Mutational analysis of a minibinder against a fungal histidine kinase

The target is a signal transduction histidine kinase from the fungal order Sordariales, and the sequence used may represent a single domain. Its site is a largely helical surface, with a hydrophobic patch bordered by polar and acidic side chains.

Target sequence: MPDFGDHVDMEAFNKVLEMDDNSDDREFSRAIVQEYFDQFETTIQEIDAAFGSQNLPALAKIGHFLGNSSAVIGFTKISQICELIKMYGSKRQPDGTPAEVPICLSNIQTAIADIKPEYEEVKKIVLEFYKSG

Starting binder, 75 residues: MTAAEALRRLADELEEVLREIDDEDYEEIARHLALASLIARRFARDGGSLSPSERERLEEVEELIAEIEERLERR

Backbone model:
């Protein structure tokens, strides 16, 4: 079994791999993972646009959506960053206390800056896995 | 796995989630929905390749996803 360190929850990722009938033909799981990558690349543009218009409700909704998709594939760090976007978009800090709008926008800006390099690392690792298999 | 087989299994799983929705953990249901949505989107993109019966099954899956999402929002 592959080990992608802290970037991927292997319990979740293996469930996706198990949808292939055997390890010699991973076309089905590859297609699902590629669908996630396409979804992410579209969604990050929507996040950038919502941030540019300071639309916190949209950011919370998008963060929730992308966070669920990331978690199911096992992309744990992306999912954790999306949770921050969801919480600050809902005007909450991680401890549950209210957050003022400037604080929300500042933290979401940091989350957007953090999520992009994490996505590229995960994509690189996962595509290399499918390239060798 | 064929589209027909994948969509049938997905519908069966979603119906089971719906039957046990009051007893199932929220995060586990959310994972089922997220995965189901990715699979449905994968086949919707290839809609021209699906038989009429496969398209009907895909629509059924999409309706089940929407119903489960609605029930989760009410919990």
């Amino acid at each position: 079994m592959p080990d992608f360190g802290d970037h991927v929850d292997m319990e979740a990722f293996n469930k996706v791999l198990e949808m292939d009938d055997n390890s010699d033909d991973r076309e089905f799981s590859r297609a699902i993972v590629q669908e996630y990558f396409d979804q992410f690349e579209t969604t990050i543009q929507e996040i950038d646009a919502a941030f540019g218009s300071q639309n916190l409700p949209a950011l919370a909704k998008i963060g929730h959506f992308l966070g669920n998709s990331s978690a199911v594939i096992g992309f744990t760090k992306i999912s954790q960053i999306c949770e921050l976007i969801k919480m600050y978009g809902s005007k909450r800090q991680p401890d549950g206390t209210p957050a003022e709008v400037p604080i929300c926008l500042s933290n979401i800006q940091t989350a957007i800056a953090d999520i992009k390099p994490e996505y590229e690392e995960v994509k690189k690792i996962v595509l290399e896995f499918y390239k060798s298999g | 796995m064929t589209a027909a087989e994948a969509l049938r299994r997905l519908a069966d799983e979603l119906e089971e989630v719906l039957r046990e929705i009051d007893d199932e953990d929220y995060e586990e249901i959310a994972r089922h929905l997220a995965l189901a949505s990715l699979i449905a989107r994968r086949f919707a993109r290839d809609g021209g390749s699906l038989s009429p019966s496969e398209r009907e099954r895909l629509e059924e899956v999409e309706e089940l996803i929407a119903e489960i999402e609605e029930r989760l929002e009410r919990r």

All structures and binding outcomes here come from computation rather than measurement. The starting binder lays its second helix across target Met19, Phe28, Ile32, Tyr36, Val72 and Ile73, with salt bridges to target Glu35 and Asp38. Mutations are always in the binder, and each variant is made from and compared with the baseline, the best design so far.

Variant p.Leu35Met+p.Leu38Phe alters two second-helix leucines, the first touching target Val72 and the second target Ile32, Glu35, Tyr36 and Ile73. It is predicted to be an improved binder and becomes the baseline. Both positions keep their contacts, while Met35 also reaches target Met19 and Phe38 adds target Gln39 and Ser69. The longer chain and broader ring probably fill the site more completely, though their contributions cannot be separated.

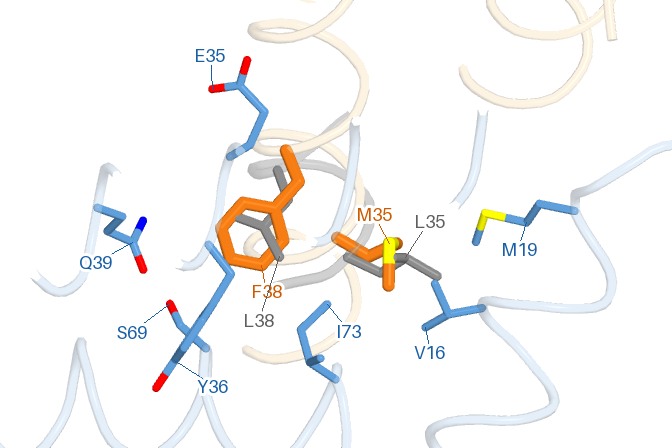
Close-up of p.Leu35Met+p.Leu38Phe, with old side chains in gray, new ones in orange, and target residues, including Met19, Tyr36, Gln39 and Ser69, in blue. In every panel, a dashed line is a polar contact in that particular model; the discussion ignores those that don't recur across predictions.

In p.Arg31Ile+p.Phe43Met, the arginine being replaced lies against target Asn68 and Val72, and the phenylalanine against target Phe28. The computed binding call is greatly weakened, with no reliable placement on the target. Losing the arginine's reach or the aromatic pairing could be responsible.

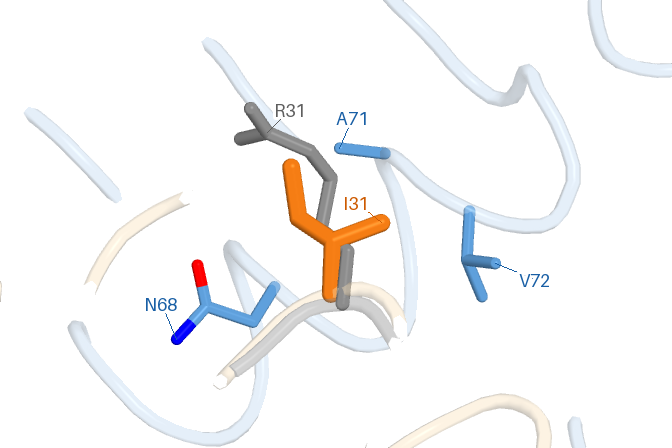
Close-up of p.Arg31Ile beside target Asn68, Ala71 and Val72.

Variant p.Ala34Tyr+p.Met35Ser changes an alanine facing target Ser69 and the methionine spanning target Met19 and Val72. Predicted target engagement is sharply reduced, and the binding geometry becomes uncertain. Tyrosine may crowd a close approach between helices, while the small, polar serine would leave hydrophobic surface uncovered.

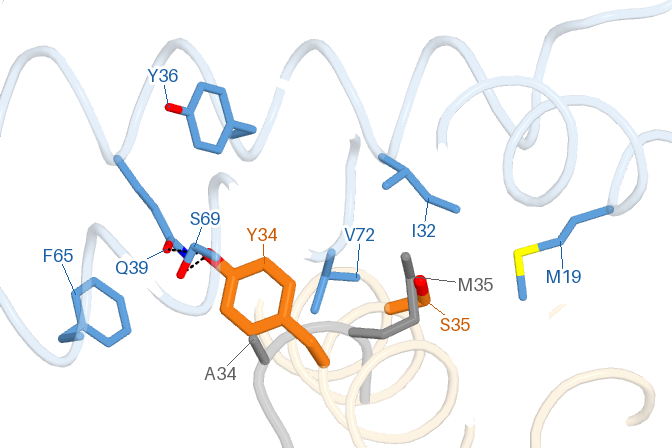
Close-up of p.Ala34Tyr+p.Met35Ser with target Met19, Phe65, Ser69 and Val72.

In the baseline, Met1 makes a backbone hydrogen bond to target Asp21, and Arg41 a salt bridge to target Glu35. Variant p.Met1Ala+p.Arg41Leu is modelled as a severely compromised binder, without a dependable pose. Alanine retains the backbone groups, so the lost charge is the more obvious suspect, but neither mutation is tested alone.

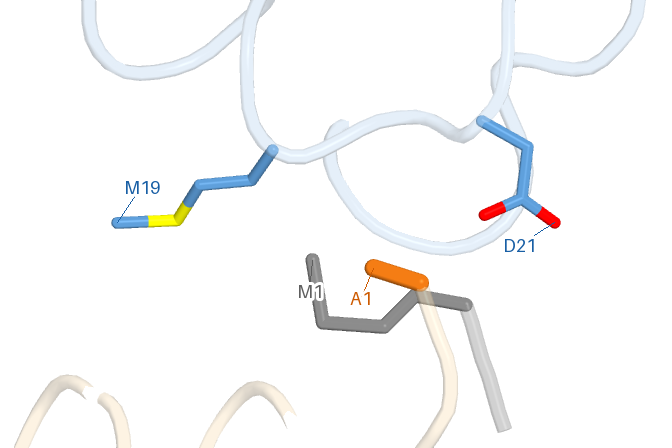
Close-up of p.Met1Ala near target Met19 and Asp21.

Variant p.Ala30His+p.Ala34Arg replaces the alanines that sit against target Asn68 and Ser69, respectively. Predicted binding is much weaker, and no convincing complex forms. This face of the second helix may lie too close to the target for larger side chains.

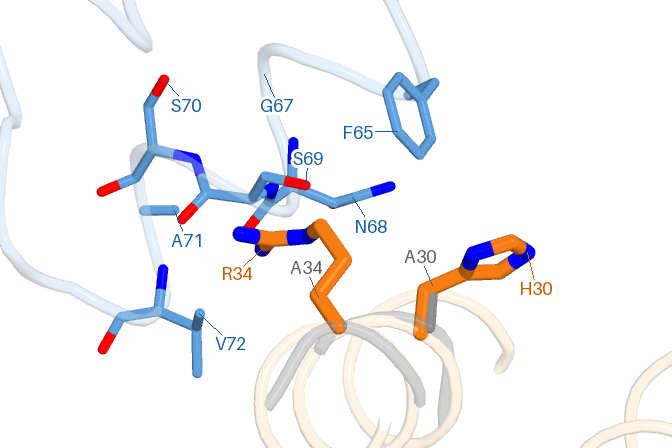
Close-up of p.Ala30His+p.Ala34Arg, laid onto the baseline pose, with target Phe65, Asn68, Ser69 and Val72.

Variant p.Met1Gly+p.Met35Val revisits the terminal residue bonded to target Asp21 and the methionine touching target Met19 and Val72. Computed engagement falls steeply, leaving the pose unresolved. Valine is hydrophobic but short and less suited to a helix, and glycine may loosen the terminus.

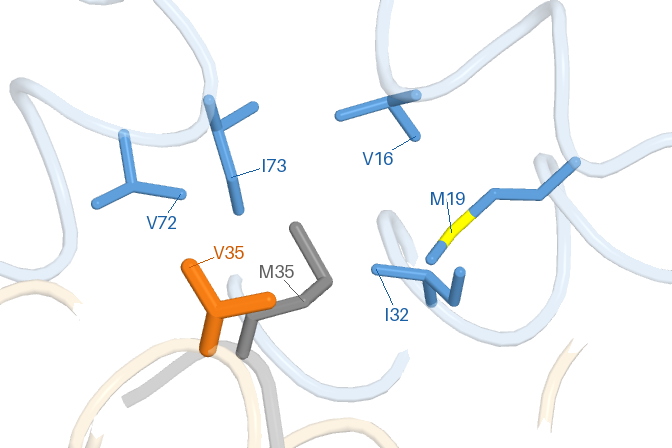
Close-up of p.Met35Val with target Val16, Met19, Ile32 and Val72.

In p.Glu27Gln+p.Phe38Leu, the glutamate hydrogen-bonds to target His64 and Asn68, and the phenylalanine occupies the center of the site by target Tyr36. The variant is predicted to be a far poorer binder. Gln27 only grazes target Asn68, and Leu38 keeps the original leucine contacts but misses target Gln39 and Ser69. This is consistent with a benefit from the ring, although the lost hydrogen bonds may also count.

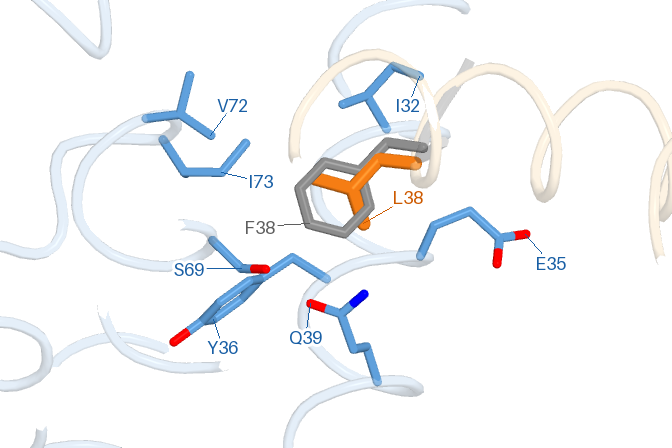
Close-up of p.Phe38Leu among target Ile32, Tyr36, Gln39, Ser69 and Ile73.

Variant p.Glu27Arg+p.Ala30Leu changes the same glutamate, by target His64 and Asn68, and the alanine touching that asparagine. The modelled binding call is much weakened, with no trustworthy pose. Charge reversal may disrupt the hydrogen bonding, and leucine may be too bulky at position 30.

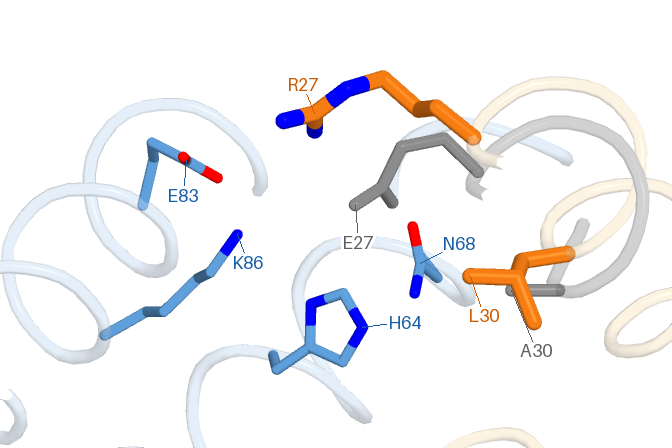
Close-up of p.Glu27Arg+p.Ala30Leu near target His64, Asn68, Glu83 and Lys86.

Variant p.Ala6Arg+p.Ile39Lys replaces a first-helix alanine that has no persistent target contact and an isoleucine resting on target Phe28 and Ile32. Predicted engagement improves, making this the baseline. Lys39 lies against target Met19, presumably through its hydrocarbon stem, while Arg6 finds no stable partner. Binder Glu15 and Leu18 now meet target Phe65, and binder Arg19 pairs with target Glu46, although the Arg41 salt bridge is lost. The gain may reflect a shifted pose, which the local contacts do not explain.

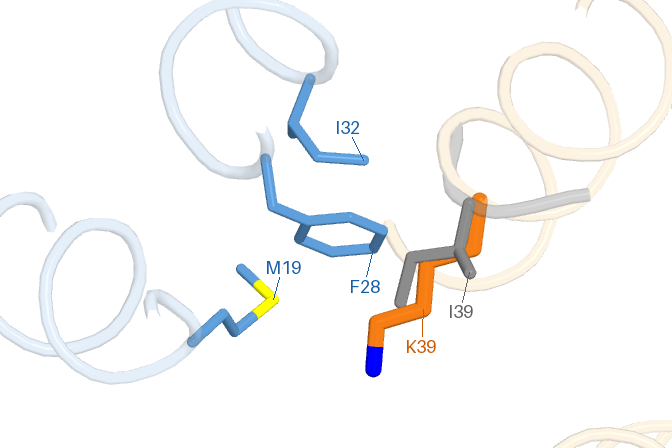
Close-up of p.Ile39Lys with target Met19, Phe28 and Ile32.

Variant p.Phe38Met+p.Arg42Glu alters the central ring, by target Ile32 and Tyr36, and an arginine lying on target Phe28 and Ala31. It is predicted to bind far less well and has no well-defined pose. Methionine lacks the ring's broad face, and glutamate could be repelled by nearby target Glu35.

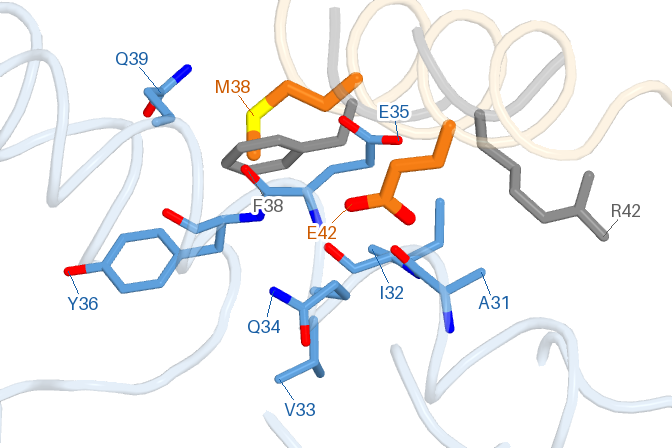
Close-up of p.Phe38Met+p.Arg42Glu, laid onto the baseline pose, with target Ala31, Ile32, Glu35 and Tyr36.

In the first helix, Glu15 touches target Phe65, while Arg19 pairs with target Glu46 and contacts target Lys61 and Phe65. For p.Glu15Phe+p.Arg19Ala, computed binding is greatly weakened and the placement is unreliable. Alanine can supply neither the charge nor the packing of arginine, and the added ring apparently does not compensate.

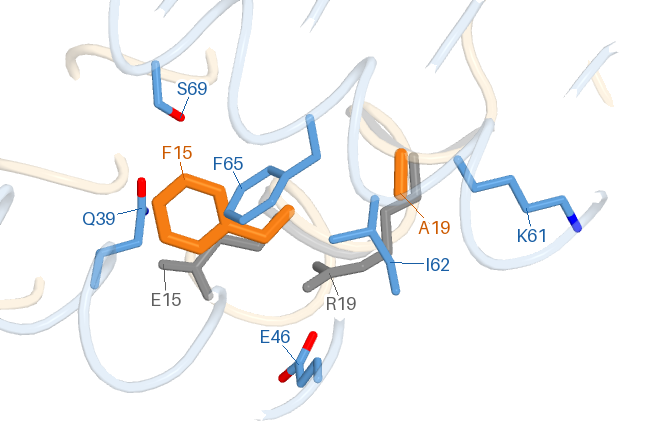
Close-up of p.Glu15Phe+p.Arg19Ala, laid onto the baseline pose, with target Glu46, Lys61 and Phe65.

Variant p.Met35Leu+p.Arg45Tyr replaces the methionine, now touching target Met19, Ile32 and Val72, and the arginine paired with target Glu35 and Asp38. Predicted engagement drops heavily, with no credible arrangement of the two chains. Leucine was accommodated in the starting design, so removing a positive charge from this acidic edge may be the larger cost.

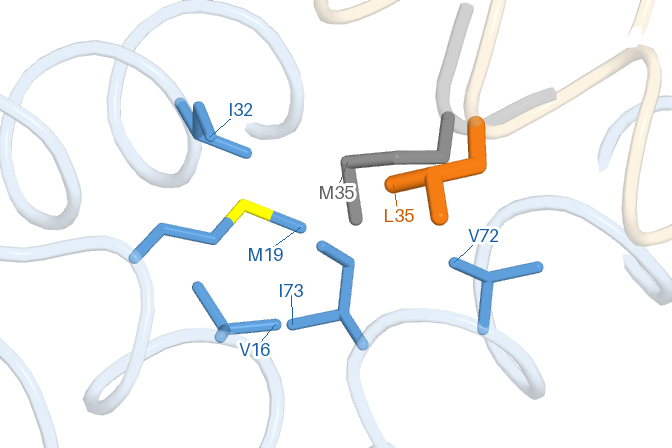
Close-up of p.Met35Leu with target Val16, Met19, Ile32 and Val72.

Variant p.Tyr26Ser+p.Ser37Arg changes two second-helix residues, neither in lasting contact with the target. It is modelled as an improved binder and becomes the baseline. Ser26 remains unengaged, but Arg37 lies against target Phe65, whose ring suits a long, positively charged side chain. Binder Arg6 now bonds to the backbone of target Met19 and pairs with target Asp21, and binder Met1 regains its hydrogen bond. The contacts of binder Glu15 and Leu18 and the Arg19 salt bridge disappear, so the gain may involve repositioning of the whole binder.

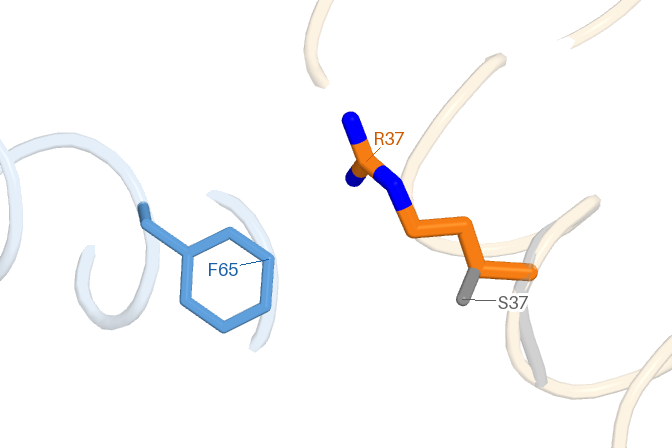
Close-up of p.Ser37Arg beside target Phe65.

In p.Arg31Glu+p.Arg42Gln, the first arginine covers target Ala71 and Val72, and the second touches target Ala31. The predicted binding call is much weakened. Glu31 barely brushes target Asn68, Ala71 and Val72, Gln42 touches target Phe28 and Ala31, and binder Phe43 loses target Phe28. Poorer packing and the removal of positive charge facing an acidic target are both plausible causes.

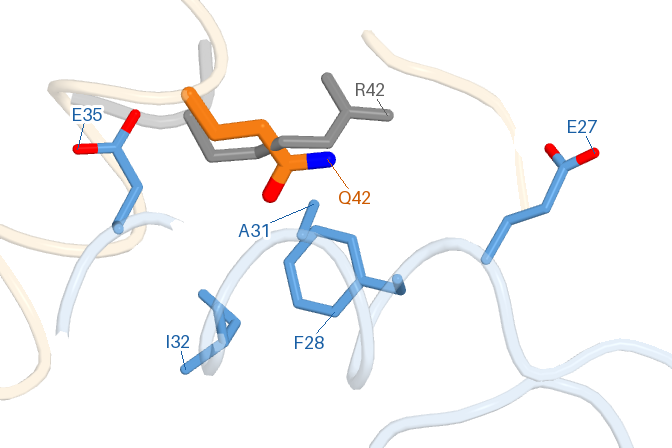
Close-up of p.Arg42Gln with target Phe28, Ala31, Ile32 and Glu35.

Variant p.Ala30Tyr+p.Phe38Asp changes the alanine against target Asn68 and the ring between target Ile32, Tyr36 and Ile73. Computed engagement is far lower, and no pose is well supported. Aspartate would bury a charge in a largely hydrophobic pocket near target Glu35, while tyrosine may crowd position 30.

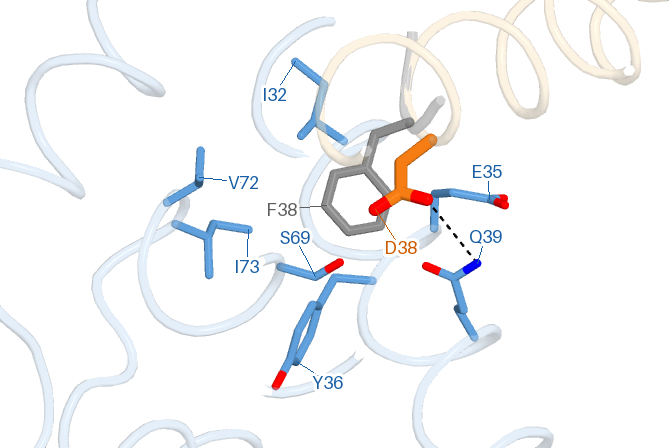
Close-up of p.Phe38Asp among target Ile32, Glu35, Tyr36 and Ile73.

Variant p.Lys39Ile+p.Arg42Lys replaces the lysine on target Met19 and Ile32 and the arginine on target Ala31. Its predicted binding is about equal to that of the baseline, which is retained. Ile39 contacts target Phe28 and Ile32, and Lys42 target Phe28 and Ala31. Position 39 therefore seems not to require a charge, and lysine appears able to stand in for arginine at 42.

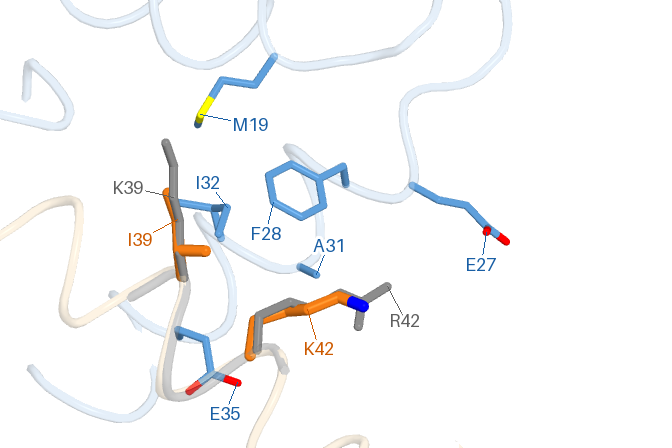
Close-up of p.Lys39Ile+p.Arg42Lys with target Met19, Phe28, Ala31 and Ile32.

In p.Glu27Phe+p.Phe38Tyr, the glutamate now only skims target Asn68, while the phenylalanine still fills the pocket by target Tyr36 and Ile73. Modelled binding is greatly weakened, without a settled pose. The pocket may not accept an extra hydroxyl group, although the bulky ring at position 27 could also be responsible.

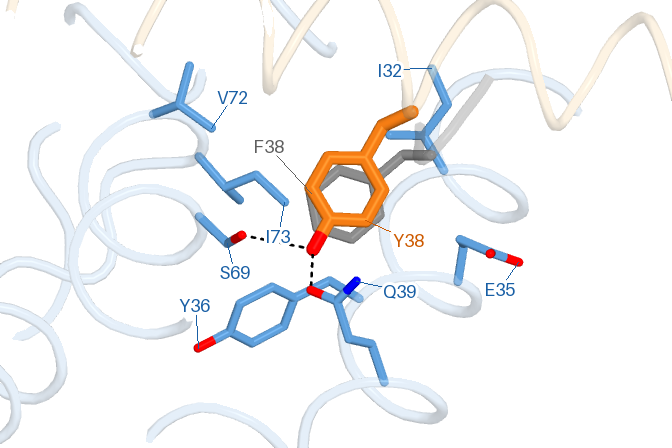
Close-up of p.Phe38Tyr among target Ile32, Tyr36, Ser69 and Ile73.

Variant p.Lys39Leu+p.Arg42Lys again changes the lysine on target Met19 and Ile32 and the arginine on target Ala31. Predicted engagement is comparable, and the baseline stands. Both new side chains touch target Phe28 and Ile32, with Lys42 also keeping target Ala31. Binder Met35 and Phe38 lose target Ile32, while Ala34 and Phe38 gain target Val72, suggesting that packing is redistributed without net benefit.

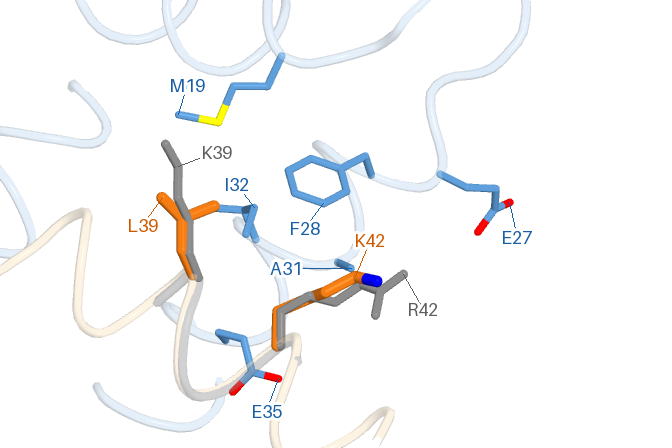
Close-up of p.Lys39Leu+p.Arg42Lys with target Met19, Phe28, Ala31 and Ile32.

Variant p.Arg6Ile+p.Arg37Val replaces the arginine engaging target Met19, Asp21 and Phe28 and the one against target Phe65. It is predicted to be a severely compromised binder. Ile6 has no stable contact, Val37 scarcely reaches target Gln39, and the Met1 hydrogen bond and Arg41 salt bridge are lost. Binder Glu15, Leu18 and Arg19 resume their earlier contacts, suggesting that the two arginines help hold the baseline orientation.

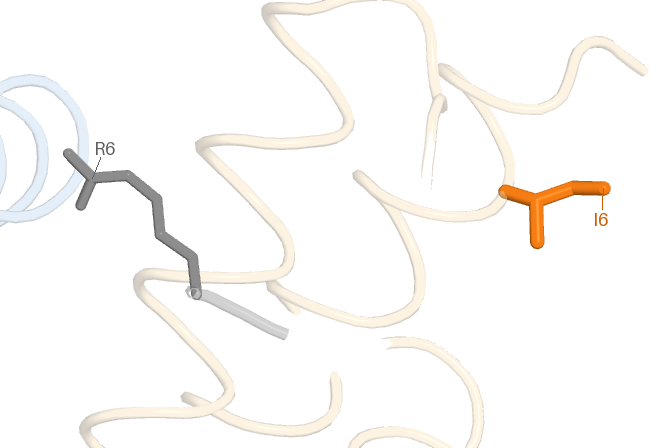
Close-up of p.Arg6Ile, with the baseline binder laid onto the variant's pose.

The best design is p.Ala6Arg+p.Tyr26Ser+p.Leu35Met+p.Ser37Arg+p.Leu38Phe+p.Ile39Lys. It is predicted to bind far better than the starting design, with a confidently modelled interface.

Final binder: MTAAERLRRLADELEEVLREIDDEDSEEIARHLAMARFKARRFARDGGSLSPSERERLEEVEELIAEIEERLERR

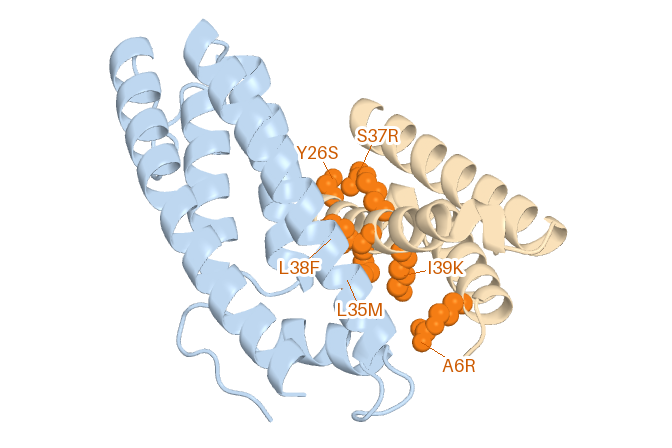
The final complex, with the target in pale blue, the binder in pale orange, and side chains that differ from the start as orange spheres.

The predictions favor a hydrophobic center on the binder's second helix: phenylalanine at 38 in the pocket by target Ile32, Tyr36 and Ile73, methionine at 35 across target Met19 and Val72, and phenylalanine at 43 against target Phe28. Around it they favor long, positive side chains, with Arg41 and Arg45 facing target Glu35 and Asp38, Arg6 reaching target Asp21, Arg37 on target Phe65, and Arg31 over target Val72. Position 39 accepts lysine, or isoleucine or leucine when tested alongside lysine in place of Arg42.

The predictions argue against enlarging binder Ala30 or Ala34, shortening Met35, replacing Phe38 or Glu27, and exchanging the interface arginines for neutral or acidic residues. Because every variant carries two mutations, these preferences for individual positions remain inferences.